Q: The target is an ester cyclase, with this sequence: MSTDENKLLVRDFVGRVINDRDLDAAHTYVAEDVVEQVPFPGQGPGLSGLKDVLRGLFVAFPDMHWTIDEQMAEADKVLTRFTWTGTHDGEFFGVPASGRTVSVWGMVIDRIEHGRIKDTRILMDALGLMRQVGA

The starting minibinder is: MRKTYLRNFLKLAKDIYDWVKEDPDADFQAPDGDNSKAKDKLVVKDMLKQLKEEIKLLKEELKK

Predicted complex (target, then binder):
Amino acid sequence: MSTDENKLLVRDFVGRVINDRDLDAAHTYVAEDVVEQVPFPGQGPGLSGLKDVLRGLFVAFPDMHWTIDEQMAEADKVLTRFTWTGTHDGEFFGVPASGRTVSVWGMVIDRIEHGRIKDTRILMDALGLMRQVGA
Amino acid sequence: MRKTYLRNFLKLAKDIYDWVKEDPDADFQAPDGDNSKAKDKLVVKDMLKQLKEEIKLLKEELKK
Repeated sequence: MSTDENKLLVRDFVGRVINDRDLDAAHTYVAEDVVEQVPFPGQGPGLSGLKDVLRGLFVAFPDMHWTIDEQMAEADKVLTRFTWTGTHDGEFFGVPASGRTVSVWGMVIDRIEHGRIKDTRILMDALGLMRQVGA
Repeated sequence: MRKTYLRNFLKLAKDIYDWVKEDPDADFQAPDGDNSKAKDKLVVKDMLKQLKEEIKLLKEELKK
């Protein structure tokens, strides 16, 4: 796939699976055996583990929305710079709902293989997130 | 936060910094569709600044 097609694949994943909360569509964009190089605590392997993390985020931040700020692509890799916002309305890693609004920047490197995300590495402002929810 | 996660984030932030810095001709796409060379330079500068600040914060947290 071209770098333009790879960037579009990642944009469509963010739009449909995350922003529209269509976890049943995740297999269209993400390989069943996807590897997360920087997994959340307790995240299981593969696509199932990724969907579990997203499900948990949807519960904790029911209005979560990801805005793509920039993308860069080279060969089979896509870098996506994003900002996500949400209201902390559910339990998040042991922190009870605070009602606070958060804004979290991040950057993710995805490697595309056979038209799906096969490898992912996510950098997110976790320190800022925890401070914003009052943890 | 466990130091293992902070070290992983620090390594990733440095890897992204190096990629963005060393490949100025990478295929950028701004959300507004402006792909001019001048726009790309401003985006690269902003991304490098954000990463540099995050690397500093991660290093400070690792010292605690």

All structures and binding outcomes here are computed predictions, not measurements. What does V20F do in the binder's first helix?

A: It is expected to reduce affinity sharply. Binder V20 rests against target M72, and with phenylalanine there the complex cannot be modelled reliably. The ring may be too large for the space. The parent sequence keeps valine.

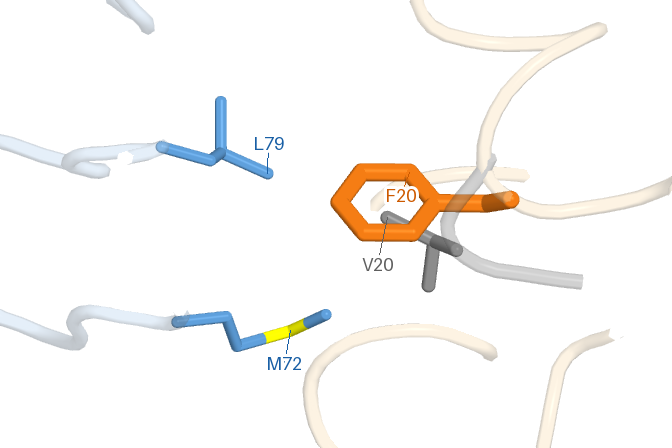
V20F beside target M72 and L79, with the old side chain in gray, the new one in orange and target residues in blue. Dashes in these pictures mark polar contacts in a single prediction; the discussion ignores those that don't recur across predictions.

Q: What about M1L, at the binder's N-terminus?

A: Predicted binding is greatly reduced, so M1 stays. Methionine lies against target A126 and L127, whereas the leucine variant has no dependable placement. A shorter, branched side chain may be unable to match methionine's flexible reach.

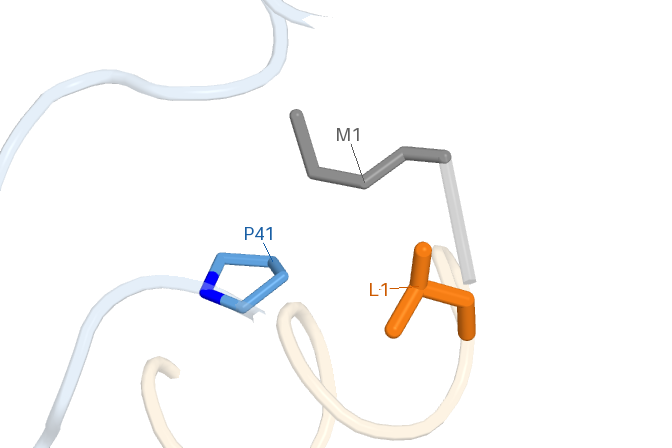
M1L near target P41, with the old binder overlaid on the new pose.

Q: And E61G, in the second helix?

A: A large loss of affinity is expected, and the edit is dropped. Binder E61 touches target L127, but with glycine the binding arrangement becomes uncertain. Glycine removes the side chain and tends to destabilize helices, and either effect could be responsible.

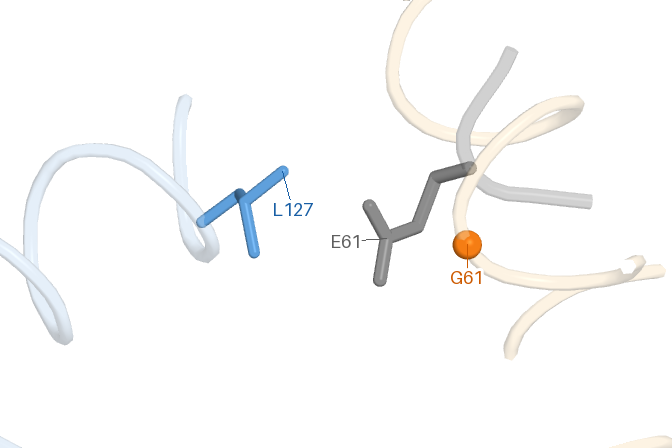
E61G alongside target L127.

Q: How does F9L fare in the first helix?

A: It is expected to enhance affinity greatly, and it joins the parent sequence. Leucine keeps the contacts with target V38 and L123 while giving up A126. Binder Y5 now reaches target V38, P39 and F40, although binder D15 loses its salt bridge to target R121. The smaller side chain may let the helix settle closer to that target loop.

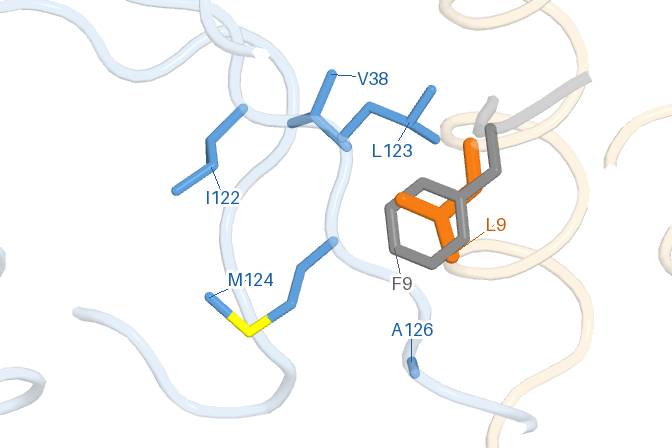
F9L among target V38, L123 and A126.

Q: One turn away, what does Y5F do?

A: Predicted binding falls steeply, so tyrosine remains. Binder Y5 lies along the target loop from V38 to P41, while phenylalanine touches only P41. The hydroxyl may help position the ring, though no hydrogen bond is evident.

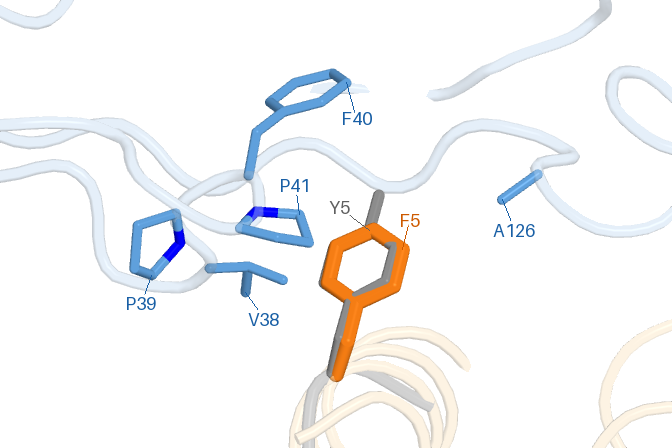
Y5F beside target V38, P39, F40 and P41.

Q: What follows from D27S, on the binder's strand?

A: Predicted binding is essentially unchanged, and D27 stays. Serine loses the hydrogen bond to target T3 and the interactions with K7, including a salt bridge, but also escapes the like charge of target D4. These effects may cancel, and the backbone pairing with target A73 survives.

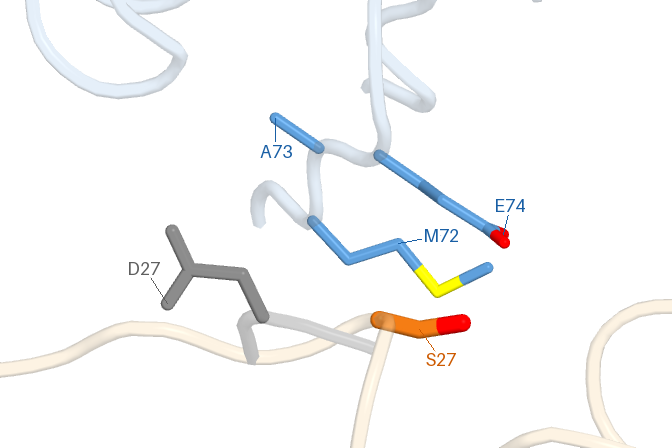
D27S near target M72, A73 and E74, with the old binder overlaid on the new pose.

Q: E54R reverses a charge in the second helix. What happens?

A: Expected affinity hardly moves, so the edit is not kept. Binder E54 leans on target W105, close to the negative D125. Arginine keeps the W105 contact, hydrogen bonds to its backbone and forms a salt bridge with D125. These favorable-looking contacts do not explain the flat result.

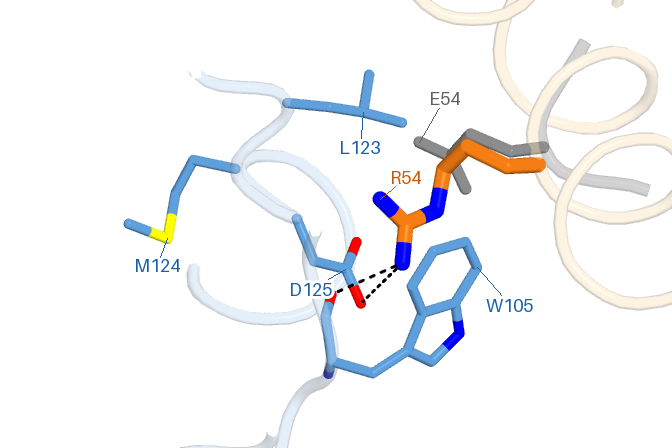
E54R beside target W105 and D125.

Q: Back on the strand, what about D27W?

A: This step leaves predicted binding about level, and aspartate is retained. Tryptophan trades the polar links to target T3, K7 and A73 for packing against M72, A73 and L79. Binder W19 loses its hydrogen bond to target E74, and binder W19 and M47 both leave target L79. The new packing may merely offset those losses.

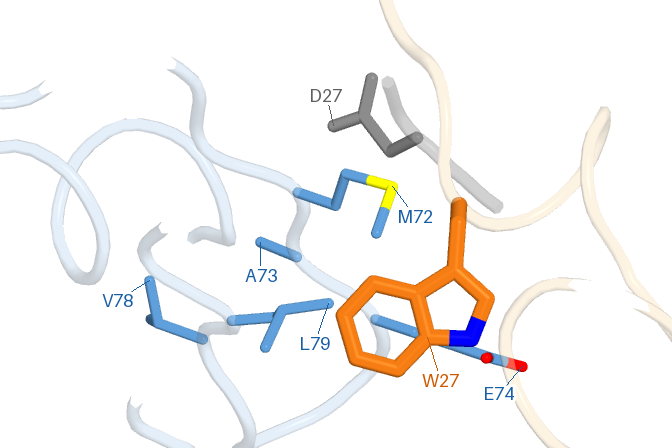
D27W near target M72, A73 and L79, with the old binder overlaid on the new pose.

Q: What does D23N do, in the loop after the first helix?

A: Predicted binding is improved, so the parent sequence now carries F9L and D23N. Aspartate sits near the negative target E74, and neutral asparagine rests against it, which suggests relief of repulsion. Binder W19, D27 and V44 gain contacts with target E74, A73 and M72 respectively, while binder Y5, A13 and I16 lose some packing.

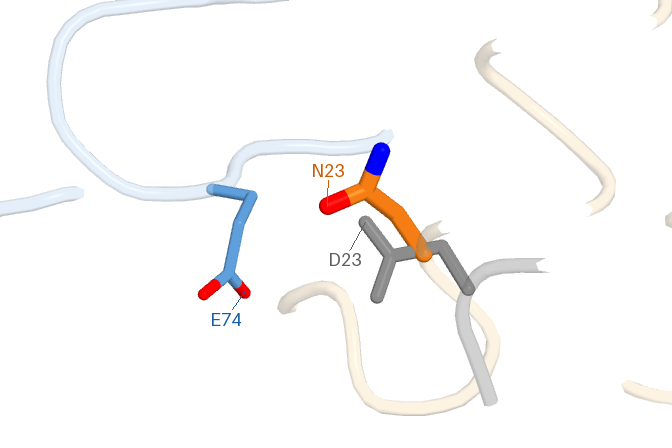
D23N next to target E74.

Q: And W19F, in the first helix?

A: No real change in affinity is expected, and W19 remains. Phenylalanine holds on to target L79 and I109, leaves M72 and E74, and picks up K77. Binder I16 also regains target L79. A smaller aromatic ring seems sufficient for this patch.

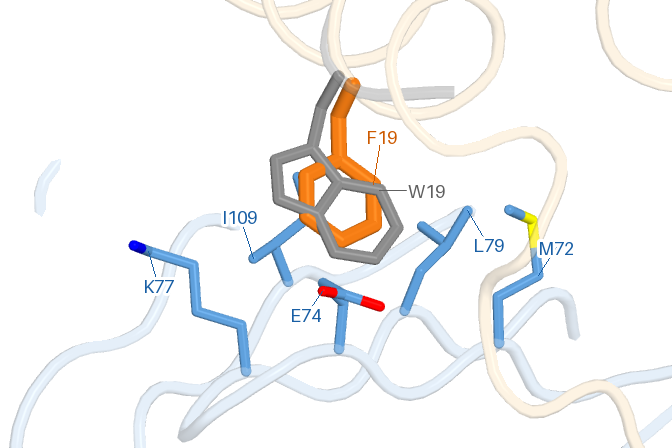
W19F among target M72, E74, K77, L79 and I109.

Q: How about I16V, in the same helix?

A: Predicted binding stays much the same, so isoleucine is kept. Valine still meets target M107 and I109 but no longer L123, which also loses binder L9 and gains binder A13. This hydrophobic surface apparently tolerates a little repacking.

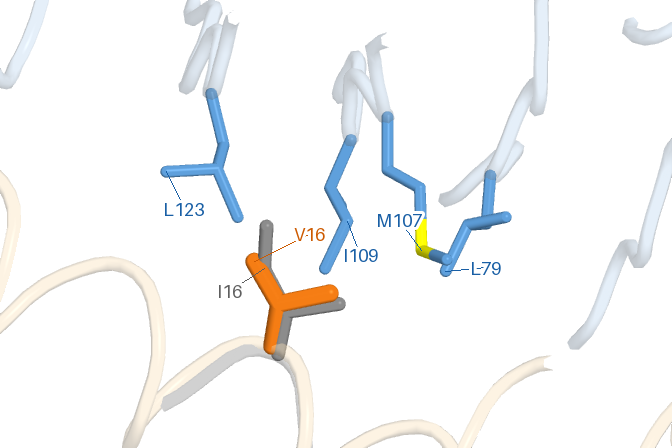
I16V with target L79, M107, I109 and L123.

Q: What comes of L51M, in the second helix?

A: It is predicted to be neutral for affinity and is not carried forward. Methionine keeps leucine's contact with target M107 and adds W105. Among other shifts, binder L9 and I16 lose target L123, so gains and losses may balance.

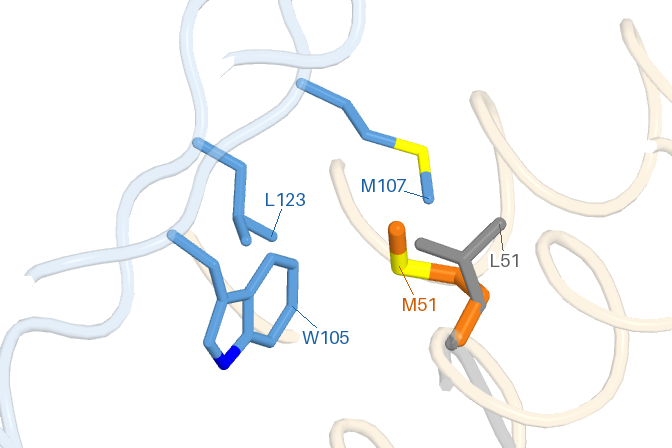
L51M beside target W105, M107 and L123.

Q: What does E61Y do?

A: Predicted binding is about unchanged, and E61 stays. Tyrosine lies against target L127 just as glutamate does, while binder M1 shifts from target A126 to F93. Taken with E61G, this suggests that the position needs a side chain for packing or helix stability, but no particular charge.

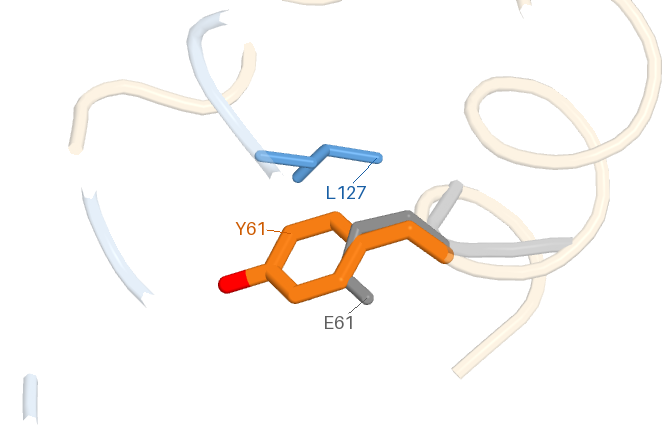
E61Y alongside target L127.

Q: And K3R, early in the first helix?

A: Expected affinity matches that of the parent sequence, which keeps lysine. Neither residue makes lasting contact with the target, and the charge is conserved. A hydrogen bond appears between binder Q29 and target R11, without evident benefit.

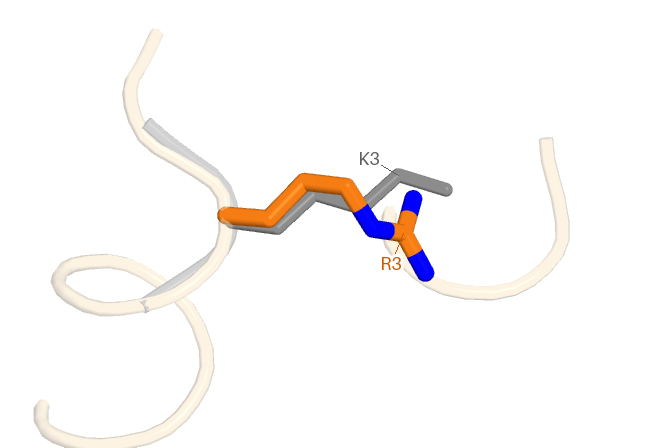
K3R, with no target residue near enough to show.

Q: What happens with D46L, in the second helix?

A: There is little change in predicted binding, and aspartate remains. Leucine gives up the salt bridge to target R81 and finds no regular partner. That bridge may contribute little, as is common for charge pairs exposed to water.

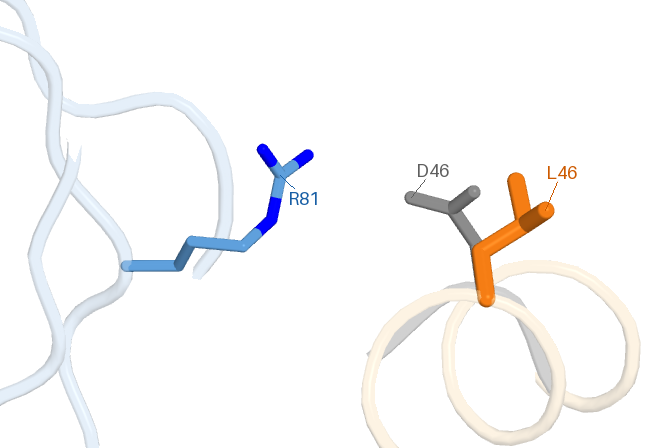
D46L near target R81.

Q: How does L51W fare?

A: It is expected to reduce affinity severely and is dropped. Leucine fits against target M107, but the tryptophan variant cannot be placed on the target with any certainty. Since flexible methionine is tolerated, rigid bulk is the likely problem.

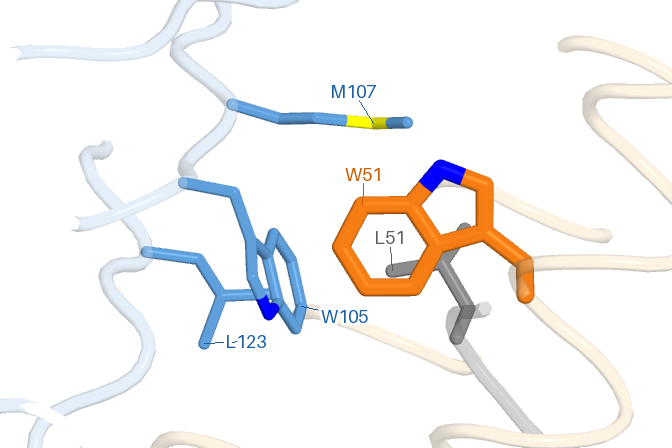
L51W with target W105, M107 and L123.

Q: What about D40Q, also in the second helix?

A: This edit is expected to enhance affinity, and it enters the parent sequence. Aspartate has no consistent target contact, and glutamine only grazes target M72. Binder W19 gains target K77, while binder V20 and F28 lose M72 and binder Q29 loses a hydrogen bond to target K7. The contacts do not clearly explain the gain. Removing a negative charge may help near the target strand bearing D69, E70 and E74.

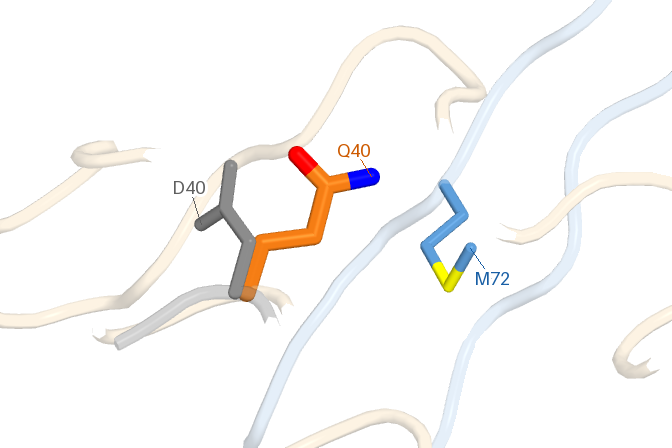
D40Q near target M72.

Q: What does R2D do, in the N-terminal loop?

A: Predicted binding is effectively unchanged, so R2 stays. Neither side chain engages the target steadily, which may be why reversing the charge matters so little.

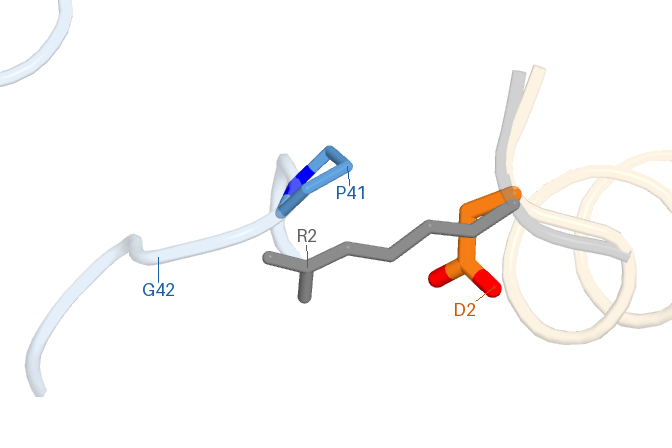
R2D with target P41 and G42.

Q: And L51Y?

A: Predicted binding is strongly reduced, and leucine is retained. Tyrosine touches target W105 and L123 as well as M107, so lost contact at this position is not the explanation. As with tryptophan, a rigid ring may crowd the interface.

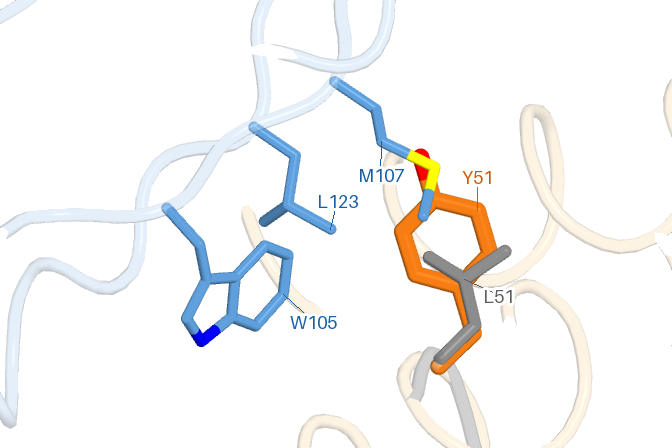
L51Y among target W105, M107 and L123.

Q: Which design comes out best overall?

A: The one carrying F9L, D23N and D40Q. Its predicted binding is greatly improved over the start, and its interface is modelled with confidence. Its sequence is: MRKTYLRNLLKLAKDIYDWVKENPDADFQAPDGDNSKAKQKLVVKDMLKQLKEEIKLLKEELKK

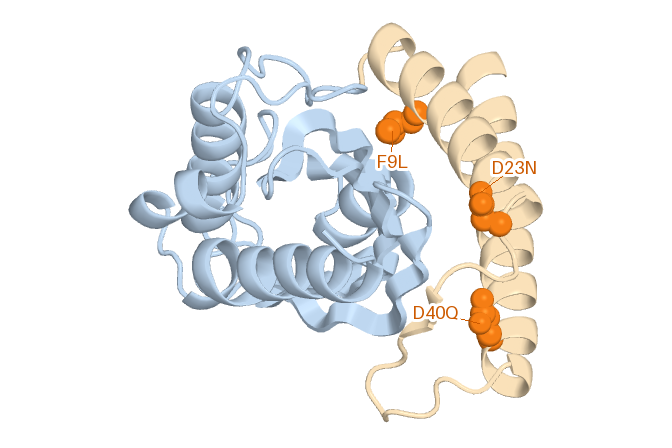
The whole final complex, with the target in pale blue, the binder in pale orange and the side chains changed by F9L, D23N and D40Q as orange spheres.

Q: What does this target want from a binder?

A: The predictions favor closely sized hydrophobic side chains across the target's strands. Binder L9, L12 and I16 gather around target L123, W19 covers target L79 and I109, and M47 and L51 meet target M107. Leucine is much preferred to phenylalanine at binder position 9, and position 51 takes leucine or methionine. Position 16 accepts isoleucine or valine, and position 19 tryptophan or phenylalanine.

Around that core, they favor methionine at binder position 1 near target A126, tyrosine at 5 against the target's V38 to P41 loop, and a substantial side chain at 61 beside target L127. Binder D27 and Q29 pair through their backbones with target A73 and Q71, and the side chain at 27 can vary. Neutral amides are preferred to aspartate at binder positions 23 and 40, near the target's acidic strand, whereas adding a salt bridge at 54 or removing one at 46 makes little predicted difference.

The binder residues to avoid, by these predictions, are phenylalanine at 5, 9 or 20, tryptophan or tyrosine at 51, leucine at 1 and glycine at 61.